# A nanobody against a bacterial cupin type-1 domain-containing protein

The nanobody covers a patch of strands and loops on this cupin domain protein, where aromatic and aliphatic side chains lie among polar and charged ones. All structures and outcomes here are computer predictions, not measurements of binding.

Target sequence: MDLTNLYDILTQSKVDENVGIKVEKLTGDNYFSFYVAEIAPQKYVRPHYHSKGNEIYQILEGNGLMKIGTVSLNKICWENEFNVKKGDCFTIVENKVHQLFNVDSQKLIAIFGCPASHLGNDRFFVE

Starting nanobody: DVQLQASGGGSVQAGGSLRLSCVASQNISRFTFLGWYRQVPGSQRERVALIVYDTLLYAGSVEGRFTISRDNAKNSIYLQMNNLKPEDSAVYYCRANGDEGYWGQGTQVTVSS

Predicted complex (target, then binder):
Amino acid sequence: MDLTNLYDILTQSKVDENVGIKVEKLTGDNYFSFYVAEIAPQKYVRPHYHSKGNEIYQILEGNGLMKIGTVSLNKICWENEFNVKKGDCFTIVENKVHQLFNVDSQKLIAIFGCPASHLGNDRFFVE
Amino acid sequence: DVQLQASGGGSVQAGGSLRLSCVASQNISRFTFLGWYRQVPGSQRERVALIVYDTLLYAGSVEGRFTISRDNAKNSIYLQMNNLKPEDSAVYYCRANGDEGYWGQGTQVTVSS
Repeated sequence: MDLTNLYDILTQSKVDENVGIKVEKLTGDNYFSFYVAEIAPQKYVRPHYHSKGNEIYQILEGNGLMKIGTVSLNKICWENEFNVKKGDCFTIVENKVHQLFNVDSQKLIAIFGCPASHLGNDRFFVE
Repeated sequence: DVQLQASGGGSVQAGGSLRLSCVASQNISRFTFLGWYRQVPGSQRERVALIVYDTLLYAGSVEGRFTISRDNAKNSIYLQMNNLKPEDSAVYYCRANGDEGYWGQGTQVTVSS
């Protein structure tokens, strides 16, 4: 079992800083894994959903906007949104489209737990 | 390339009102989020009011006093600022962000007590 530190992992990340989004595995297996995400100022992830299993997020630093919706006829129907801040914790249930925005001038850092497939073949981007 | 031209700043007494305008050189409906940030010397730009798709988002310090709006036909974004306070004094920048992001030049707002 390897001990990891999310700040060390983010500092050592090989992801291009110009993309503005870092996602790195912290620990876990195929059934349950932890990841850290770092979103640069005014950047946001692509909207997407997962067909099996929930994701649990905890915001560690910064502020953001989380939008949640469903897909109908290849279009997103946004249903809910909420501001997120340091310490907030929430669940994204399966089949919900979600998109996290960093609307501030400081980095947004979150950890999230999910099945490993959510970073692979169970991740569906929506335009 | 998109250019953003902000205007409407000026000096007012506390309790007064100002309306900021930002005119874009291209269709603003193409951007994921639009709005206003502000900056005082020595600080980072802070969020004031944004439109994210169809969601209006306000900083807590301005909620209830400021109103953001848009006019797609005029490629314009507005910030109506009411009940202004000295701590609202800053340079106000409009922001248009999507696949690429753009900042306006800024317009100074000064609120005297």

Numbering runs sequentially along each chain, not by an antibody scheme. Each step swaps nanobody residues in the current lead, initially the starting design, and is compared with that lead.

## Asn97Pro

Q: What does Asn97Pro do in CDR3?

A: The predicted effect is strongly negative. Asn97 hydrogen-bonds to the backbone of the target's Gln42, whereas the proline variant has no reliable docking position. Proline cannot donate a hydrogen bond and restricts the loop, either of which may matter.

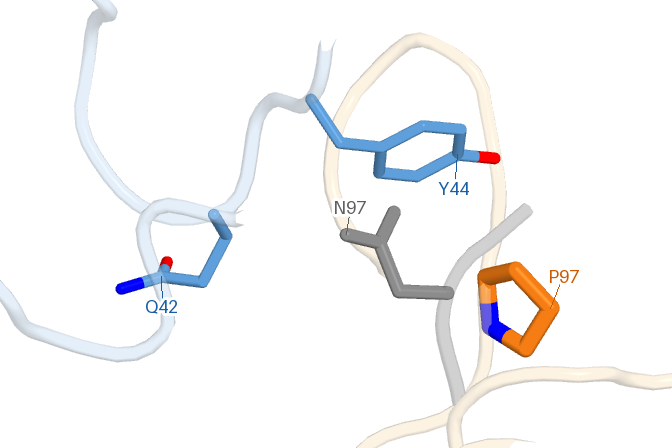
Asn97Pro is overlaid on the earlier design's pose near Gln42 and Tyr44, with the old side chain gray, the new one orange and target residues blue. Here and below, any dashes link polar atoms that lie close in one sampled model; some don't hold up in repeat predictions, and the text doesn't count them.

## Asp54Trp

Q: How does Asp54Trp fare in CDR2?

A: It is computed to be highly unfavorable. Asp54 only grazes the target's Lys67, yet with tryptophan the model cannot settle on a complex. So faint a contact explains little, though added bulk or lost negative charge could be responsible.

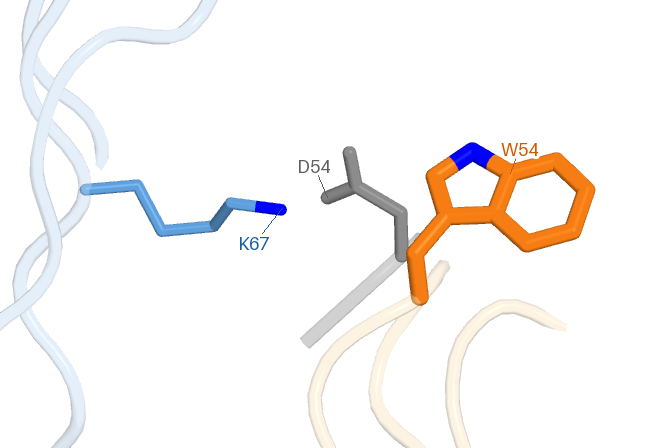
Asp54Trp is shown with the target's Lys67.

## Leu50Ile/Tyr53Arg

Q: What comes of Leu50Ile/Tyr53Arg, both in CDR2?

A: The pair is predicted to be advantageous and becomes the current lead. Ile50 rests on the target's Val103, as leucine did. Arg53 keeps tyrosine's packing against the target's Lys67, Trp78 and Phe101 and its hydrogen bond to Gln99, and adds a salt bridge to Glu127. Elsewhere, the nanobody's Thr55 gains the target's Leu65, while its Phe33 loses Tyr44. The salt bridge plausibly helps, but this step cannot divide the credit.

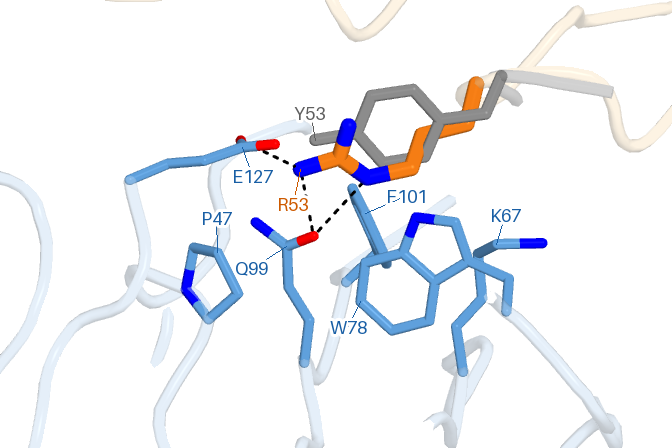
Tyr53Arg is shown among the target's Lys67, Trp78, Gln99, Phe101 and Glu127.

## Phe33Leu/Asn97Arg

Q: What follows from Phe33Leu/Asn97Arg, in CDR1 and CDR3?

A: The predicted effect is sharply negative. In the current lead, Phe33 lies against the target's Gln42 and Val103, and Asn97 bonds to the Gln42 backbone. The variant cannot be placed with confidence. Losing the ring, lengthening residue 97, or both could be the cause.

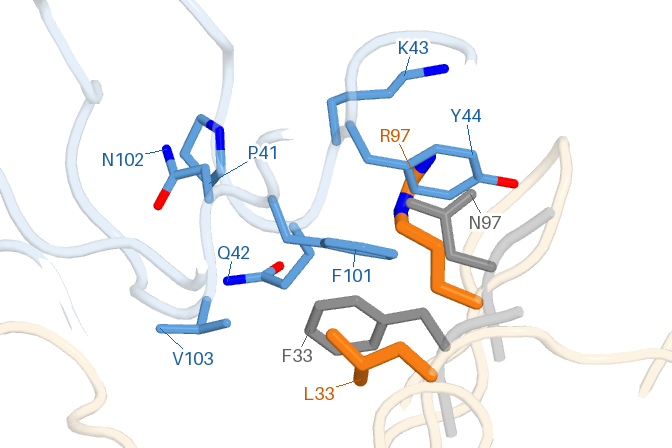
Phe33Leu/Asn97Arg is shown near the target's Gln42, Tyr44 and Val103.

## Phe33His/Leu57Gln

Q: And Phe33His/Leu57Gln, in CDR1 and CDR2?

A: This is predicted to be severely damaging. Phe33 packs against the target's Gln42 and Val103, and Leu57 against its Leu65; afterwards no dependable binding arrangement emerges. Both swaps make a hydrophobic contact more polar, a likely cost that cannot be pinned on either alone.

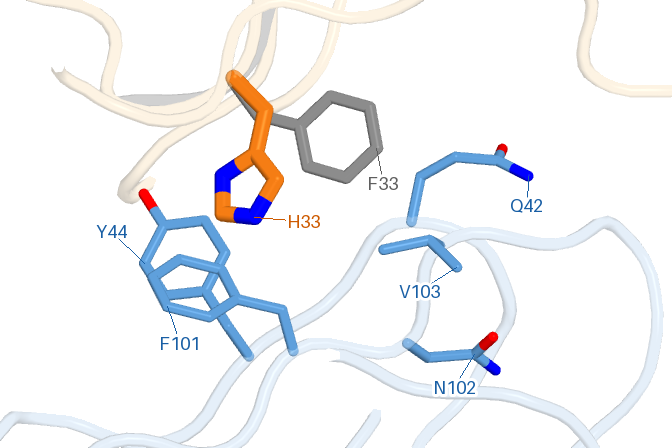
Phe33His is overlaid on the earlier design's pose near the target's Gln42, Tyr44 and Val103.

## Asp99Glu

Q: What does Asp99Glu change in CDR3?

A: It is predicted to be tolerated, with no clear gain, so the current lead stays. Both acids merely brush the target's Tyr44, and glutamate's extra length finds no new partner.

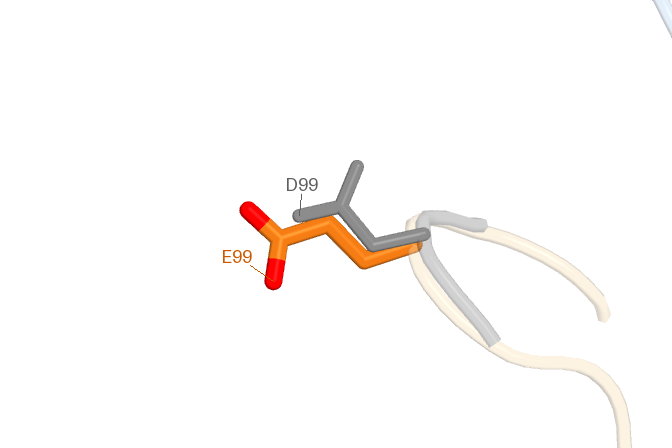
Asp99Glu is shown with no target residue close enough to draw.

## Ile50Thr

Q: How does CDR2 respond to Ile50Thr?

A: The swap is computed to be unfavorable. Ile50 leans on the target's Val103, while threonine makes no lasting contact. Since leucine also reaches Val103, this spot seems to need a larger nonpolar side chain than threonine offers.

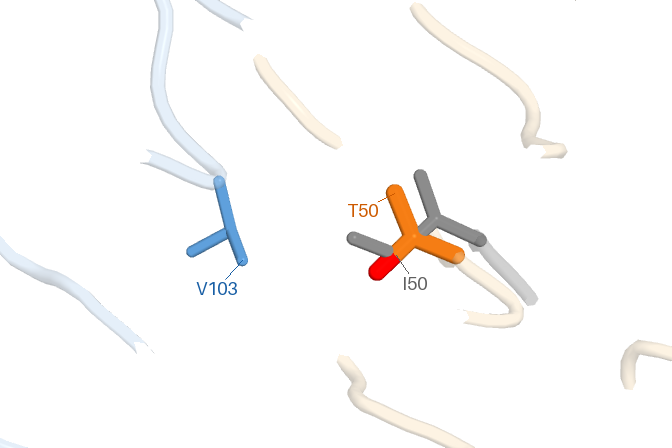
Ile50Thr is shown beside the target's Val103.

## Asn97Leu

Q: What happens with Asn97Leu in CDR3?

A: The predicted effect is very negative. The hydrogen bond to the target's Gln42 backbone gives way to an uncertain placement of the whole nanobody. Leucine is close to asparagine in size but lacks its amide, suggesting that polarity matters here.

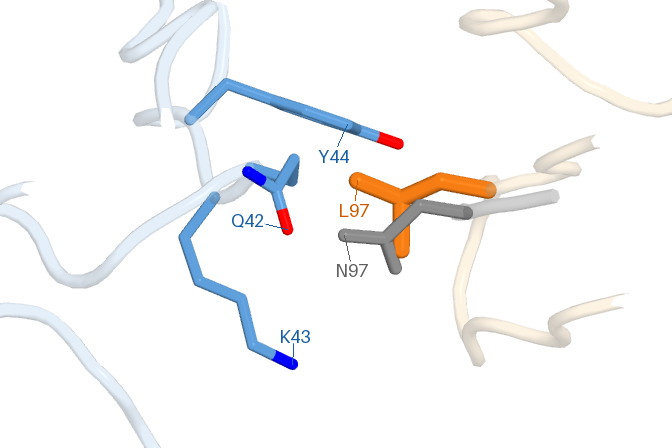
Asn97Leu is shown near the target's Gln42, Lys43 and Tyr44.

## Asn97Trp/Gly98Ile

Q: What about Asn97Trp/Gly98Ile, neighbors in CDR3?

A: Together they are computed to be deeply unfavorable. Asn97 bonds to the target's Gln42 backbone, and the Gly98 backbone to its Tyr44; the variant yields no trustworthy complex. The bulky replacements may crowd this loop, though their effects cannot be separated.

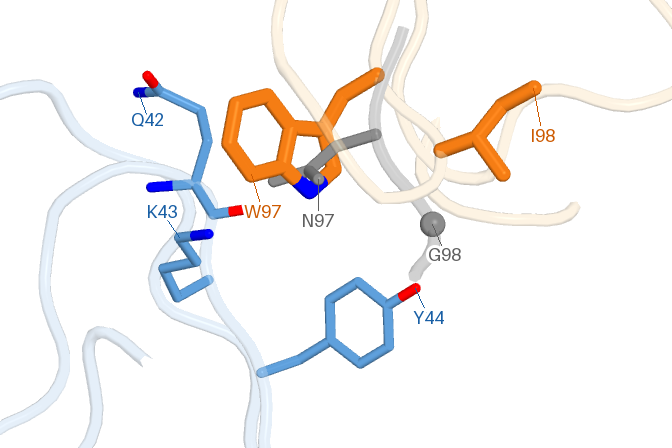
Asn97Trp/Gly98Ile is shown near the target's Gln42, Lys43 and Tyr44.

## Phe33Trp

Q: Where does Phe33Trp leave CDR1?

A: It is predicted to be damaging. Tryptophan keeps the target's Gln42 and Val103 and also reaches Tyr44, Phe101 and Asn102. However, the nanobody's framework shifts its contacts: Tyr37 loses its hydrogen bond to the Val103 backbone, Arg45 loses its backbone bond to Ser105, and Arg47 trades packing on Val103 for a bond to that residue's backbone. The larger ring may gain local contact by nudging the framework out of place.

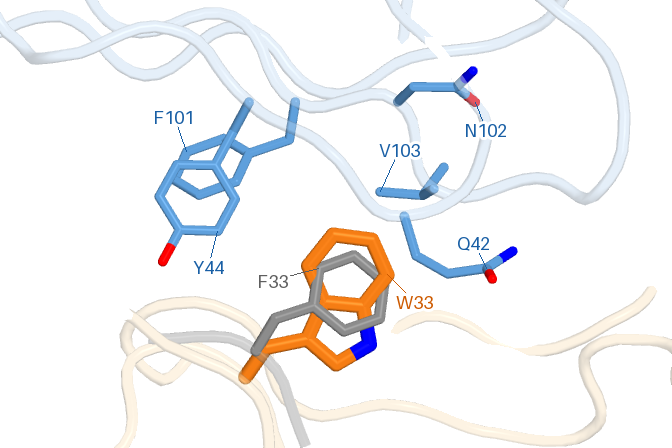
Phe33Trp is shown among the target's Gln42, Tyr44, Phe101, Asn102 and Val103.

## Thr32Ile/Arg53Tyr

Q: What is the result of Thr32Ile/Arg53Tyr, in CDR1 and CDR2?

A: The predicted effect is neutral, and the pair is not kept. Ile32 retains threonine's packing on the target's Tyr44 and Phe101 but drops its hydrogen bond to Tyr44. Tyr53 keeps the target's Lys67, Trp78, Phe101 and Gln99 but lacks the Glu127 salt bridge. The swaps may each matter little, or may cancel.

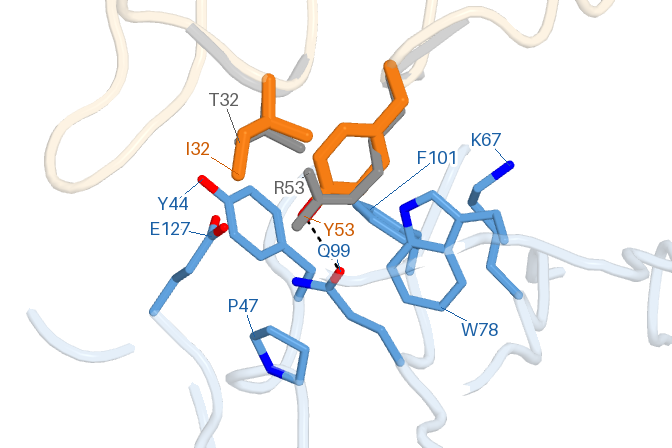
Thr32Ile/Arg53Tyr is shown with the target's Tyr44, Lys67, Trp78, Gln99, Phe101 and Glu127.

## Asn97Gly

Q: What does Asn97Gly bring to CDR3?

A: It is computed to be unfavorable, though less so than the earlier swaps here. The bond to the target's Gln42 backbone disappears, and glycine holds no stable contact. Losing the amide appears costly in itself, and an ill-fitting replacement probably adds to that cost.

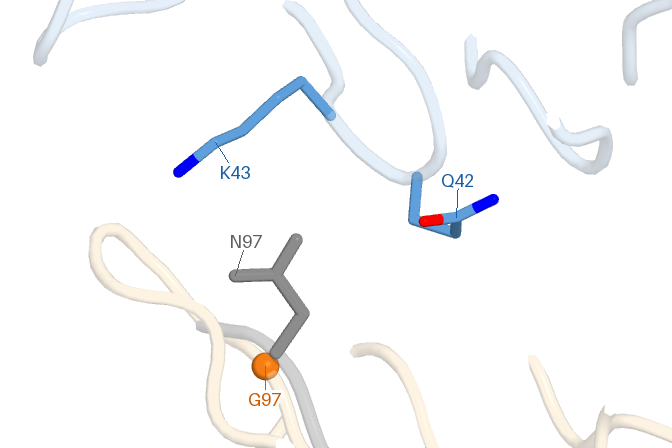
Asn97Gly is shown near the target's Gln42 and Lys43.

## Thr32Ile

Q: How does Thr32Ile do by itself in CDR1?

A: The predicted effect is positive, making this the current lead. Isoleucine gives up the hydrogen bond to the target's Tyr44 but still packs on Tyr44 and Phe101. A nonpolar side chain apparently suits these rings better than a hydroxyl does. This also suggests that Arg53Tyr offset the gain when the two were paired.

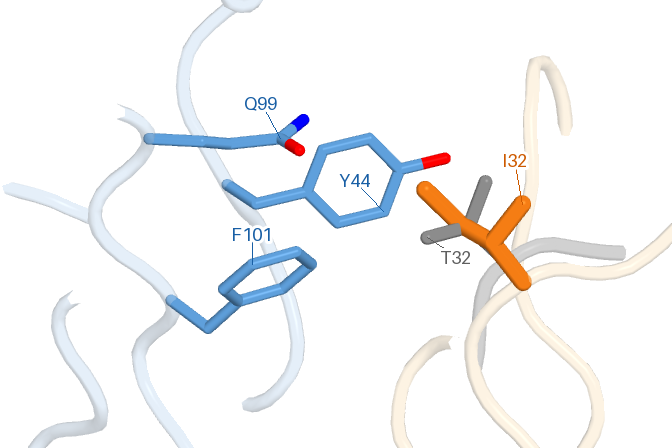
Thr32Ile is shown with the target's Tyr44, Gln99 and Phe101.

## Arg53Phe/Leu57Thr

Q: What do Arg53Phe/Leu57Thr do in CDR2?

A: They are predicted to be heavily damaging. Arg53 packs on the target's Lys67, Trp78 and Phe101 and bonds to Gln99 and Glu127, while Leu57 meets Leu65; the variant has no convincing bound position. Phenylalanine cannot make the Gln99 hydrogen bond that arginine and tyrosine share, and threonine offers less nonpolar surface than leucine. Either could be at fault.

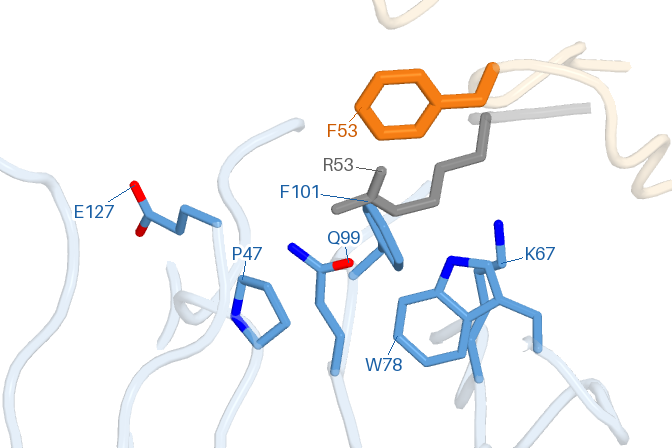
Arg53Phe is shown among the target's Lys67, Trp78, Gln99, Phe101 and Glu127.

## Val52Ile

Q: What is the effect of Val52Ile in CDR2?

A: It is computed to be favorable and is carried forward as the current lead. Both residues sit against the target's Leu65 and Phe101, and the extra carbon may fill that hydrophobic space more snugly. Meanwhile the nanobody's Phe33 regains the target's Tyr44, and its Arg53 slips off Phe101.

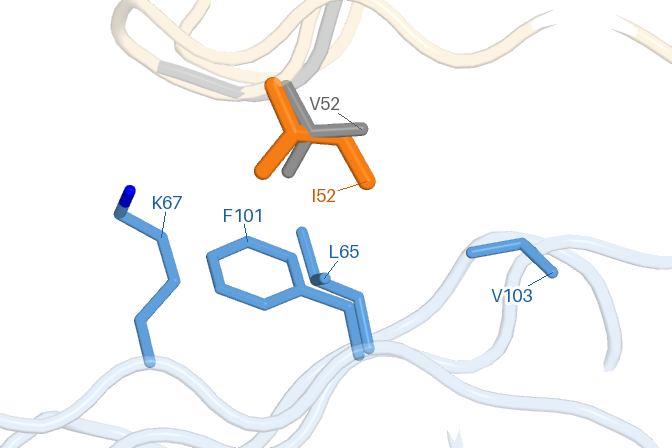
Val52Ile is shown with the target's Leu65, Lys67, Phe101 and Val103.

## Arg95Gln

Q: How does Arg95Gln play out in CDR3?

A: The swap is predicted to be tolerated, with no real change, and is not adopted. Arg95 packs against and hydrogen-bonds to the target's Gln42, which the shorter glutamine hardly reaches. Other nanobody residues may compensate: Asn97 now packs on Gln42, and Phe33 exchanges the target's Val103 for Phe101 and Asn102.

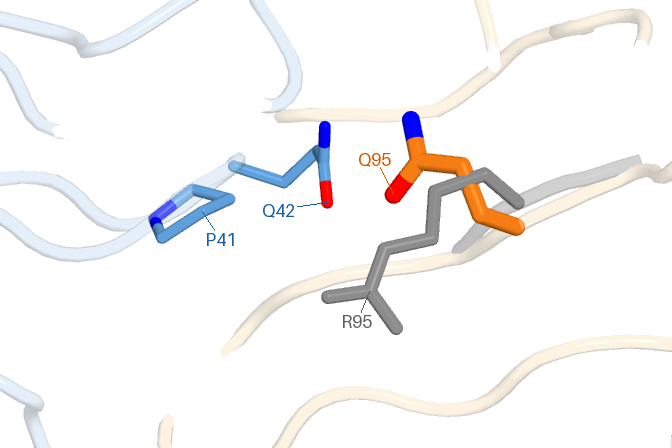
Arg95Gln is shown near the target's Pro41 and Gln42.

## The final design

The best design carries Thr32Ile/Leu50Ile/Val52Ile/Tyr53Arg. It is predicted to bind far better than the start, with a confidently modelled interface.

Final nanobody: DVQLQASGGGSVQAGGSLRLSCVASQNISRFIFLGWYRQVPGSQRERVAIIIRDTLLYAGSVEGRFTISRDNAKNSIYLQMNNLKPEDSAVYYCRANGDEGYWGQGTQVTVSS

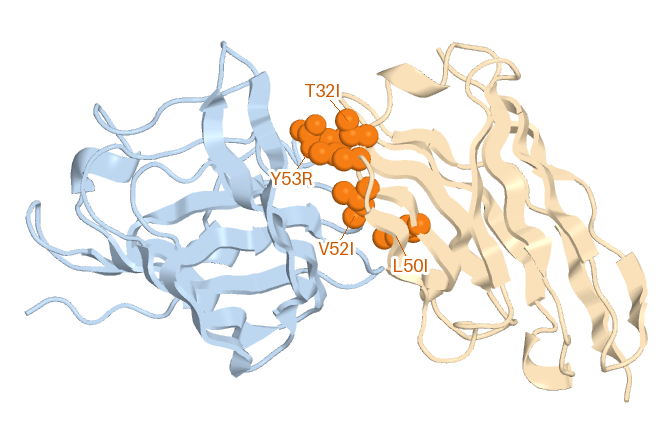
The final complex is shown with the target pale blue, the nanobody pale orange and side chains that differ from the start as orange spheres.

## What this target wants

The predictions favor nonpolar side chains over the target's Tyr44, Leu65, Phe101 and Val103: isoleucine at nanobody positions 32, 50 and 52, phenylalanine at 33, and probably leucine at 57, which was only changed in pairs. They favor arginine at 53, reaching the target's Gln99 and Glu127, and asparagine at 97 for the Gln42 backbone. The Gly98 backbone bond and the framework's hold on the target's Val103, Asp104 and Ser105 look worth preserving.

Nanobody positions 95 and 99 accept the swaps tried without predicted gain. The predictions argue against replacing Asn97, putting tryptophan at 33 or 54, or shrinking Ile50 to a polar residue.